This site poses a problem of mixed chemistry. The target, an exosome protein from Ignisphaera aggregans, presents strands and loops where arginines and lysines lie among acidic, aromatic and aliphatic side chains. The binder, an 87-residue miniprotein, must accommodate them all. Every structure and binding verdict here comes from computation, not from experiment.

Target: MINMRKATLSRIIITTHCHATEDVEKVKQALLNVFPPNLRDSINIEQETLYGYHGNPIIRFKIVLEGDEAVEMLKYLLKMLKETDRNLIINTIDVRYNKKSNEFFMRLSKQEAYMGNIAVYDGDDAIRVSISFSVEKSLEAARNLLENLIKDGVYRSV

Starting binder: GKFKIEEKSDYLKLTIEALESPYELNFYLEEHFERGGLSEEILEELEEILEDAEEMDDEEIEELAKEILKFFHDKGIDILISIKKLN

Computed backbone of the complex, before any changes:
């Protein structure tokens, strides 16, 4: 059983981009759909217009969760992922973990999120999830934390 | 009067005390931050591009932003940038 009173992660940052050809409200809905329903009305969506090399405008949406909400968010994401996706991120964690910053990254499908599903998508134009750990800076510690959260979030019965 | 570069979780924040107004330029490089950030060599080259930024007017700051986009693009790094005139 994970003792969540100890700071296991400090922050989750969730970002996505809305391209000029996309419907802003649909992209926002896809973004909100990856959050636990009880958090959706209270989260703060930061918005910034960015420009690429060719002068193309892109809207960046950013949500930051800290403390207990960050833990709740990560547990929710791990619970809602399909088993094959959970296995994928664990089996490839070495390319998703940055030891220097002690951060774990994953990318989710914007299309699937809009449809109400949470699905790993390792391509461009995704919902990016960045998780800052506060446990020991090591791949093994990061893997153990994620595996323990999956056990608590997926297999724990009420 | 100078510039300041700060590495954030998923972007570089550049603050410039330019000739007419202070500016904040943010450069988003998500893929590179996932891989440990920018090399010292790239940061040094970027600082060279910024050497005269304090003497730039509003139009020159817009051209600087394009120069930074080209700098990264030429290295195979497609970034996104925002420009904020501070006041």
């Amino acid at each position: 059983m994970i003792n969540m009173r100890k700071a296991t992660l400090s922050r989750i940052i969730i970002t996505t981009h809305c391209h000029a050809t996309e419907d802003v409200e649909k992209v926002k809905q896809a973004l909100l759909n990856v959050f636990p329903p009880n958090l959706r009305d209270s989260i703060n969506i930061e918005q910034e217009t960015l420009y690429g090399y060719h002068g193309n405008p892109i809207i960046r949406f950013k949500i930051v969760l800290e403390g207990d909400e960050a833990v709740e968010m990560l547990k929710y994401l791990l619970k809602m992922l399909k088993e094959t996706d959970r296995n994928l991120i664990i089996n490839t964690i070495d390319v998703r973990y940055n030891k220097k910053s002690n951060e774990f990254f994953m990318r989710l499908s914007k299309q699937e999120a809009y449809m109400g599903n949470i699905a790993v998508y390792d391509g461009d134009d995704a919902i990016r999830v960045s998780i800052s750990f506060s446990v020991e800076k090591s791949l093994e510690a990061a893997r153990n934390l994620l595996e323990n959260l999956i056990k608590d979030g997926v297999y724990r019965s009420v | 009067g100078k510039f300041k570069i700060e590495e954030k979780s998923d972007y570089l924040k550049l603050t410039i005390e330019a000739l007419e107004s202070p500016y904040e330029l943010n450069f988003y490089l998500e893929e590179h931050f996932e891989r440990g950030g920018l090399s010292e060599e790239i940061l040094e080259e970027l600082e060279e591009i910024l050497e005269d930024a304090e003497e730039m007017d509003d139009e020159e700051i817009e051209e600087l932003a394009k120069e930074i986009l080209k700098f990264f693009h030429d290295k195979g790094i497609d970034i996104l940038i925002s420009i904020k005139k501070l006041n």

Each variant edits the reference, the best binder so far. Numbered three-letter residues belong to the target unless marked as the binder's.

## Variant 1

Histidine 73, in the binder's third helix, rests against Tyr53. What follows from changing histidine 73 to valine?

Prediction: The edit is harmless but brings no gain, so the reference stays. Valine also touches Tyr53, suggesting that this contact does not require a ring.

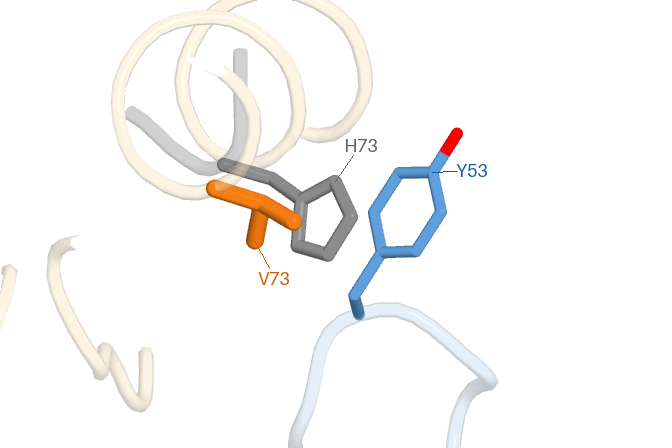
Histidine 73 to valine beside Tyr53, with the old side chain gray, the new one orange and target residues blue. In every panel, a dashed line is a polar contact in that particular model; the description keeps to bonds found in a majority of the models.

## Variant 2

Glutamate 30, in the first helix, forms a salt bridge with Arg60 and leans on Arg128. How does glutamate 30 to aspartate fare?

Prediction: The modelled interaction gets stronger, and this becomes the reference. Aspartate keeps both contacts, while binder Asp10 gains a bridge to Lys62 and binder Leu80 reaches His17. The shorter acid may let the partners settle together better.

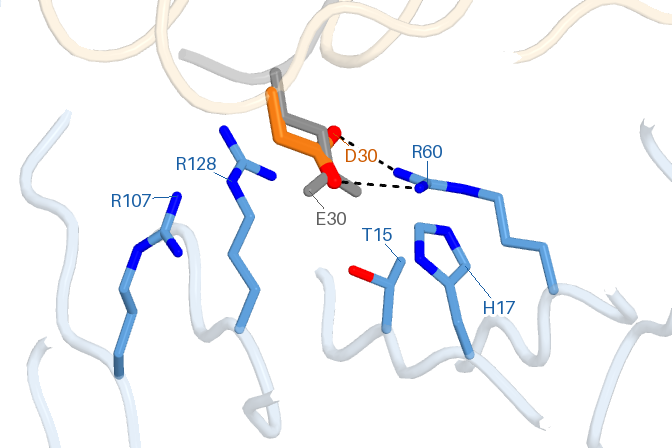
Glutamate 30 to aspartate near Arg60 and Arg128.

## Variant 3

In the third helix, leucine 69 covers Gly52 and Tyr53. What does leucine 69 to glutamate do?

Prediction: It is predicted to be harmful. Glutamate touches only Tyr53, and binder Lys70 loses that ring. A charge probably suits this uncharged patch poorly.

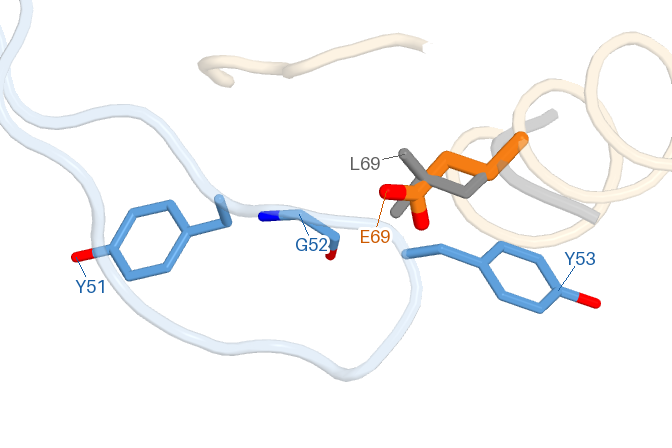
Leucine 69 to glutamate near Gly52 and Tyr53.

## Variant 4

Glutamate 7 pairs with Lys100, and isoleucine 79 grazes the target. Strand residues tyrosine 28 and serine 82 hydrogen-bond to Glu48, the tyrosine also contacting Leu50 and Arg60. What if we change glutamate 7 to glutamine, tyrosine 28 to asparagine, isoleucine 79 to leucine and serine 82 to glutamine?

Prediction: The modelled interface deteriorates sharply. The Lys100 bridge and both Glu48 bonds vanish, and asparagine retains only Leu50. Any of these losses could contribute.

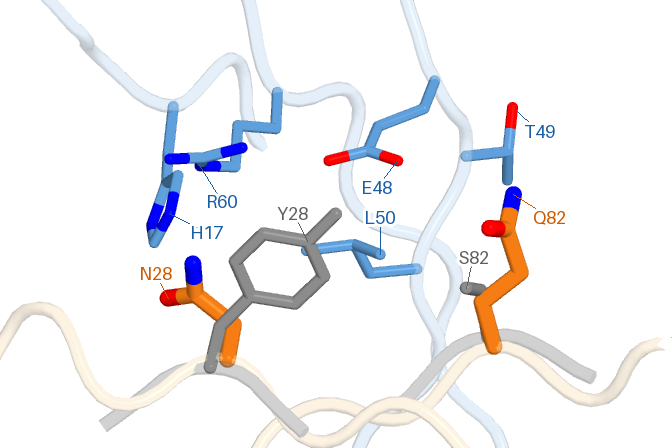
Tyrosine 28 to asparagine and serine 82 to glutamine around Glu48, Leu50 and Arg60.

## Variant 5

In the first helix, glutamate 31 sits near the like-charged Asp124, while glutamate 34 touches Phe105 and bridges Arg107 and Arg128. What comes of glutamate 31 to aspartate, glutamate 34 to glutamine, isoleucine 79 to alanine and serine 82 to asparagine?

Prediction: The modelled interaction gets weaker. Aspartate 31 pairs with Arg107 and asparagine keeps the Glu48 bond, but neutral glutamine loses both bridges, and binder Asp30 releases Arg60. The lost charge pairs plausibly outweigh the gain.

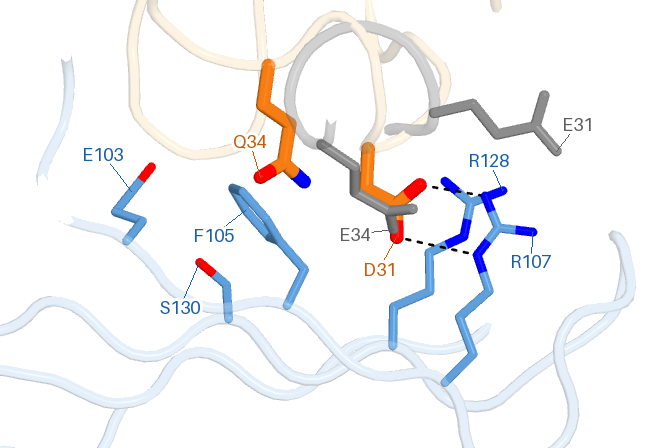
Glutamate 34 to glutamine and glutamate 31 to aspartate near Arg107 and Arg128, with the old binder laid onto the new pose.

## Variant 6

Loop aspartate 10 bridges Arg60 and Lys62, lysine 70 touches Tyr53, and leucine 80, in the fourth strand, contacts His17, Leu50 and Ile58. How do aspartate 10 to glutamate, glutamate 31 to valine, lysine 70 to glutamate and leucine 80 to isoleucine combine?

Prediction: Together they are predicted to be very harmful. Position 70 largely leaves Tyr53, yet both bridges persist, valine removes a repulsion and isoleucine adds Tyr51. The contacts hardly explain so large a drop.

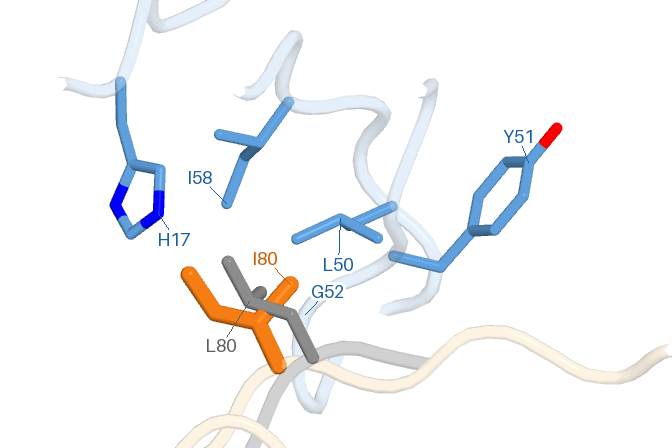
Leucine 80 to isoleucine among His17, Leu50, Tyr51 and Ile58.

## Variant 7

Asparagine 26 skims Glu48, glutamate 31 neighbors Asp124, and leucines 69 and 80 make nonpolar contacts. What about asparagine 26 to serine, glutamate 31 to isoleucine, leucine 69 to aspartate and leucine 80 to phenylalanine?

Prediction: The modelled interaction gets much weaker. Phenylalanine adds Tyr51 and Gly52, while aspartate loses Gly52. An acid at 69 may again be costly, though the edits cannot be separated.

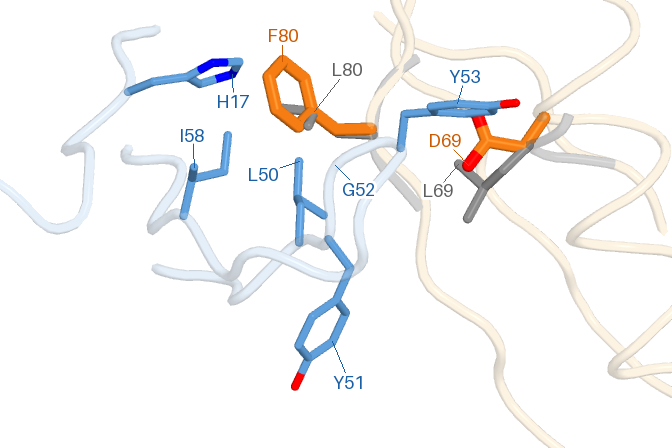
Leucine 80 to phenylalanine and leucine 69 to aspartate around Leu50, Gly52 and Tyr53.

## Variant 8

Loop serine 9 hydrogen-bonds to Arg11, aspartate 30 pairs with Arg60, and isoleucine 81 bonds backbone to backbone with Tyr51. What results from serine 9 to glutamate, aspartate 30 to serine, glutamate 31 to aspartate and isoleucine 81 to arginine?

Prediction: The modelled interface deteriorates greatly. The backbone bond survives, and the new acids pair with Lys62 and Arg107. However, serine 30 cannot bridge Arg60 and binder Asp10 trades Lys62 for Arg128, so the placement of charges may matter.

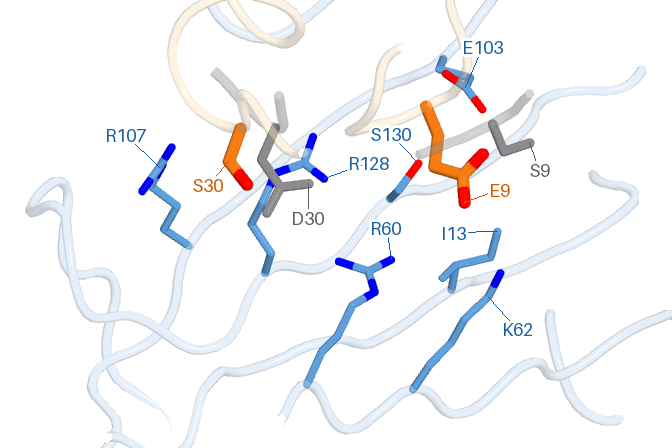
Serine 9 to glutamate and aspartate 30 to serine near Arg60, Lys62 and Arg128.

## Variant 9

Among the binder's loop residues, aspartate 10 bridges Arg60 and Lys62, tyrosine 11 brushes Lys62, isoleucine 79 skims Tyr51 to Tyr53, and leucine 86 has no lasting contact. What happens with aspartate 10 to glutamate, tyrosine 11 to lysine, isoleucine 79 to alanine and leucine 86 to isoleucine?

Prediction: The modelled interface improves, and all four edits enter the reference. Glutamate pairs with Lys62 alone, and the other three touch little or nothing. The contacts offer no clear explanation.

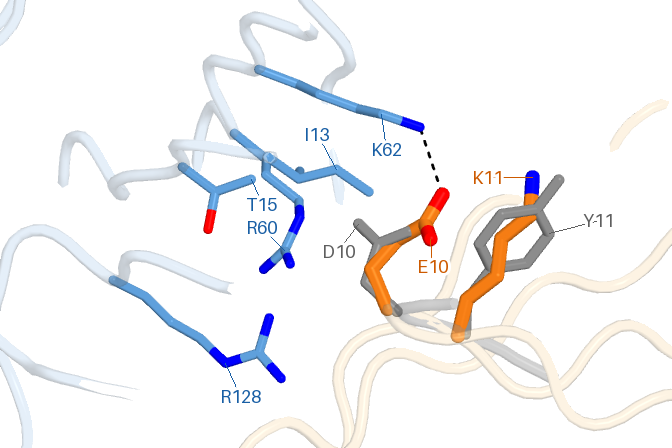
Aspartate 10 to glutamate and tyrosine 11 to lysine near Arg60 and Lys62.

## Variant 10

Glutamates 31 and 34 face the charged patch, leucine 80 lies on Leu50 and Ile58, and isoleucine 81 bonds to Tyr51. What follows from glutamate 31 to phenylalanine, glutamate 34 to arginine, leucine 80 to tryptophan and isoleucine 81 to proline?

Prediction: The set is predicted to be severely harmful, and no reliable pose emerges. Plausibly, arginine repels the target's arginines, tryptophan crowds its neighbors, and proline, lacking an amide hydrogen, disrupts strand pairing.

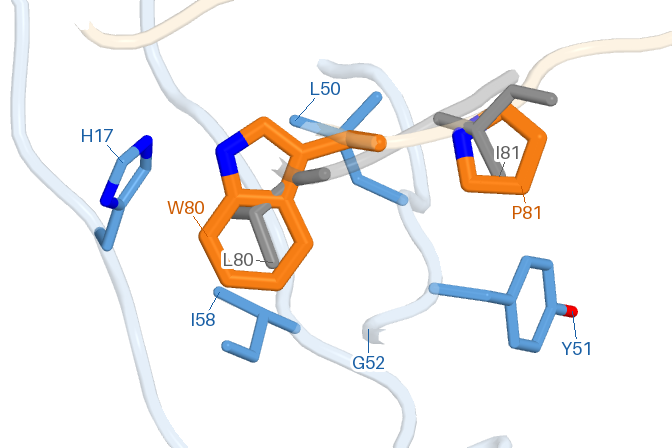
Leucine 80 to tryptophan and isoleucine 81 to proline near Leu50, Tyr51 and Ile58, laid onto the earlier design's pose.

## Variant 11

Leucine 80 sits against Leu50 and Ile58. What is the effect of leucine 80 to aspartate alone?

Prediction: The modelled interaction gets weaker. Aspartate keeps Leu50 but loses Ile58, probably because a short, charged group covers hydrocarbon poorly.

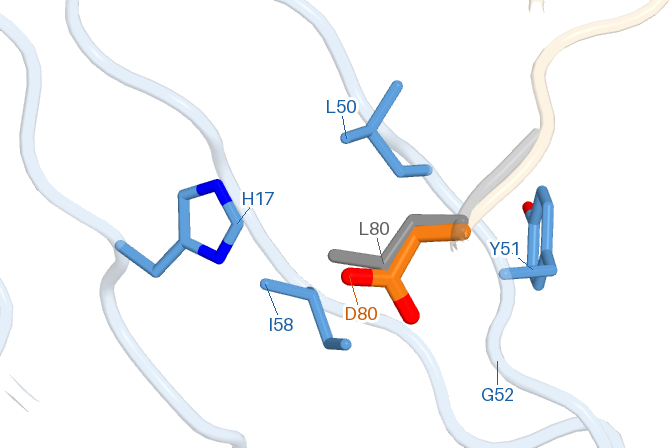
Leucine 80 to aspartate beside Leu50 and Ile58.

## Variant 12

Glutamate 10 pairs with Lys62, while phenylalanine 33 and loop glycine 36 make backbone hydrogen bonds with Asn98 and Lys100, respectively. How do glutamate 10 to aspartate, glutamate 31 to aspartate, phenylalanine 33 to tyrosine and glycine 36 to proline fare?

Prediction: The modelled interface deteriorates. The aspartates add bridges to Arg60 and Arg107, but both backbone bonds disappear, which may cost more.

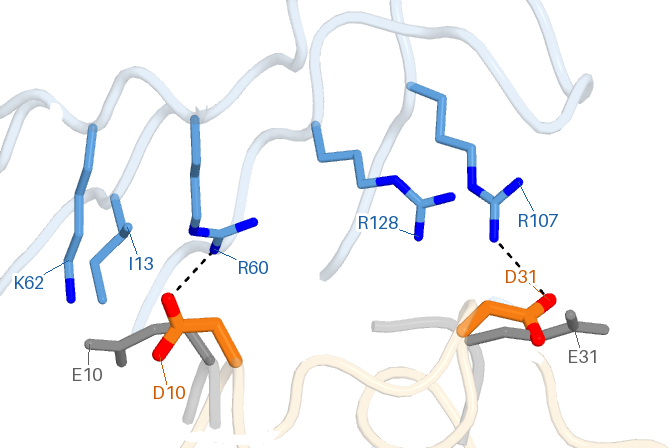
Glutamates 10 and 31 to aspartate near Arg60, Lys62 and Arg107.

## Variant 13

Glutamate 10 and aspartate 30 hold Lys62 and Arg60, while glutamate 55 and isoleucine 86 lack steady contacts. What comes of glutamate 10 to aspartate, aspartate 30 to proline, glutamate 55 to lysine and isoleucine 86 to leucine?

Prediction: The combination is predicted to be harmful. Position 10 switches to Arg60, proline loses contact, and binder Glu34 gives up Phe105 and Arg107. Proline may unsettle the first helix.

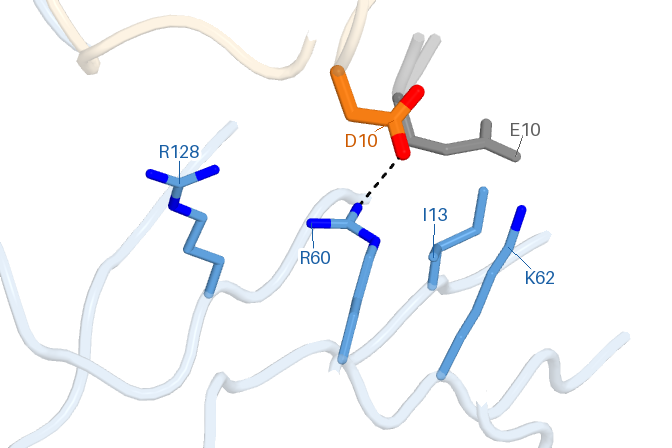
Glutamate 10 to aspartate near Arg60 and Lys62.

## Variant 14

Phenylalanine 33 bonds to Asn98 and glutamate 34 bridges two arginines, while the binder's glutamates 20 and 48 have no steady partners. What about glutamate 20 to aspartate, phenylalanine 33 to leucine, glutamate 34 to glutamine and glutamate 48 to lysine?

Prediction: The modelled interaction gets weaker. Leucine preserves the Asn98 bond, but glutamine surrenders Arg107 and Arg128. Binder Glu31 picks up both, apparently without compensating.

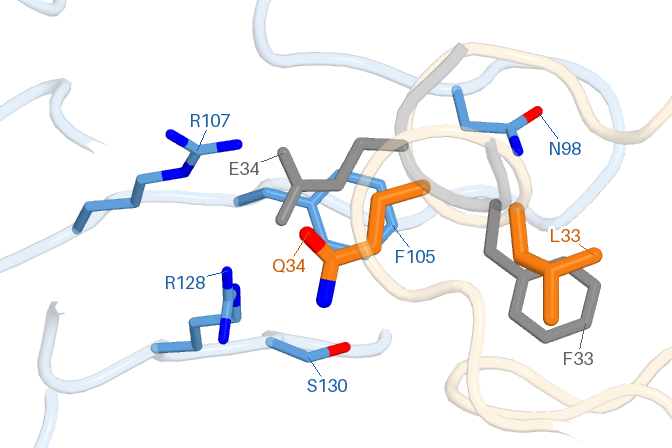
Glutamate 34 to glutamine and phenylalanine 33 to leucine near Asn98, Arg107 and Arg128.

## Variant 15

Glutamate 31 lies close to Asp124, another acid. What does glutamate 31 to glutamine do?

Prediction: The edit is predicted to be harmful. Glutamine hydrogen-bonds to Asp124, but binder Glu10 loses its Lys62 bridge. The original charge may be useful amid the nearby arginines.

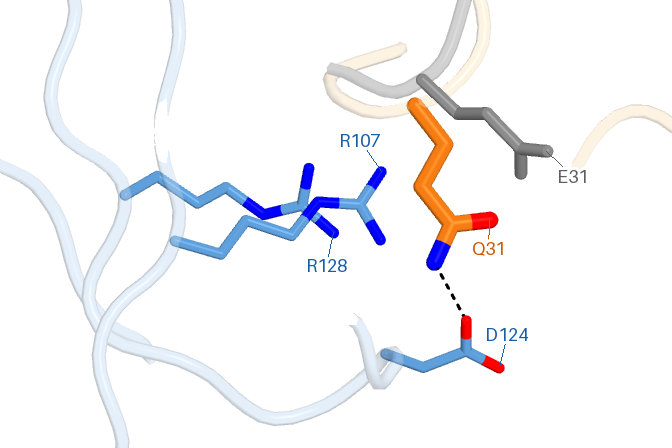
Glutamate 31 to glutamine near Arg107, Asp124 and Arg128.

## Variant 16

Aspartate 30 bridges Arg60 and touches Arg128. How does aspartate 30 to glutamate fare in this reference?

Prediction: The modelled interface deteriorates markedly. Glutamate bridges both arginines, yet binder Glu10 loses its Lys62 bridge. As in variant 2, the shorter acid appears to fit the surrounding network better.

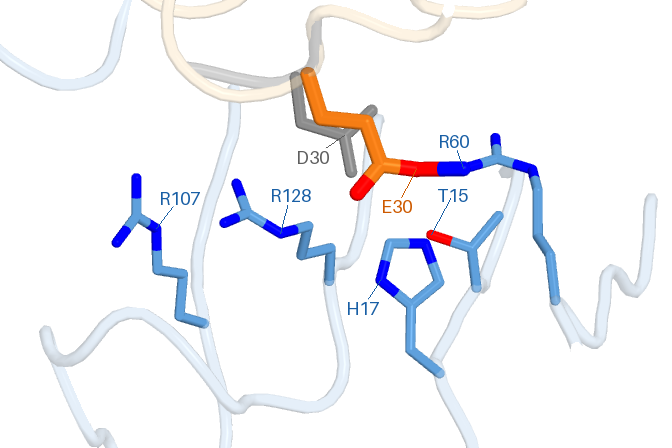
Aspartate 30 to glutamate near Arg60 and Arg128.

## Variant 17

Glutamate 10 pairs with Lys62, aspartate 30 with Arg60 and glycine 36 with Lys100, while leucine 69 touches Tyr53. What results from glutamate 10 to tyrosine, aspartate 30 to tryptophan, glycine 36 to aspartate and leucine 69 to methionine?

Prediction: The modelled interaction gets weaker. Tyrosine meets Ile13 and Lys62, tryptophan His17 and Arg128, and methionine adds Gly52. This packing seemingly cannot replace two salt bridges and the lost bonds to Asn98 and Lys100.

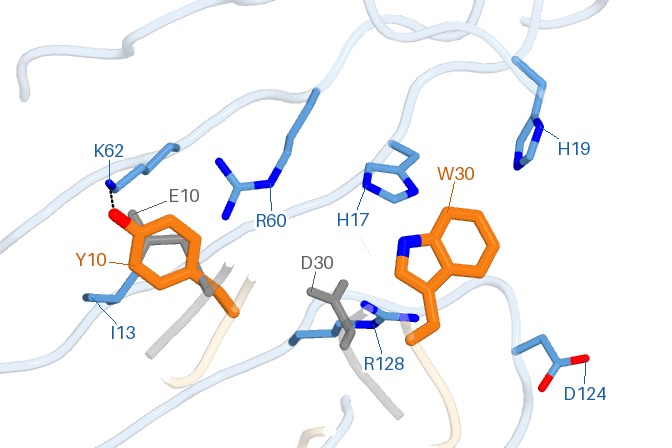
Aspartate 30 to tryptophan and glutamate 10 to tyrosine near Ile13, His17, Lys62 and Arg128.

## What the target wants

The best design is variant 9, which also carries aspartate 30 from variant 2. Its interface is confidently modelled, and it is predicted to bind far better than the starting binder.

Final binder: GKFKIEEKSEKLKLTIEALESPYELNFYLDEHFERGGLSEEILEELEEILEDAEEMDDEEIEELAKEILKFFHDKGIDALISIKKIN

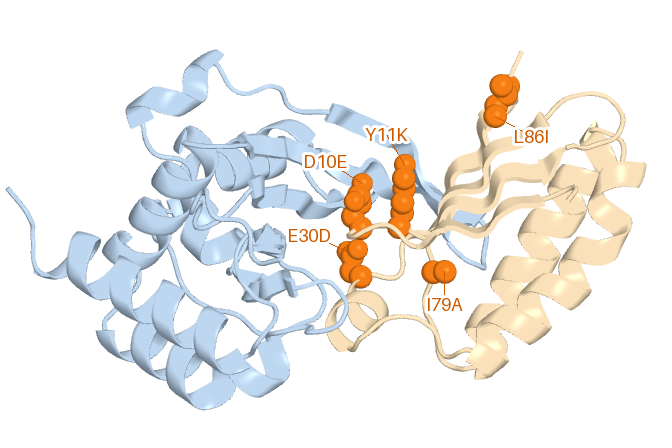
The final complex, with the target pale blue, the binder pale orange and side chains that differ from the start as orange spheres.

The predictions favor well-placed acids facing the basic patch: binder Asp30 at Arg60, binder Glu34 at Arg107 and Arg128, and binder Glu10 at Lys62. Binder Glu31 is worth keeping despite Asp124. On the nonpolar side, they favor binder Leu80 against Leu50 and Ile58, and binder Leu69 against Tyr53, where position 73 accepts histidine or valine.

The best model also retains hydrogen bonds to Glu48 from binder Tyr28 and Ser82, and backbone bonds from binder positions 33, 36 and 81, though these are edited only in combinations. The predictions argue against acids at 69 or 80, a longer acid at 30 and, less certainly, a neutral side chain at 34 or prolines at the interface. An extra salt bridge alone does not ensure a better predicted fit.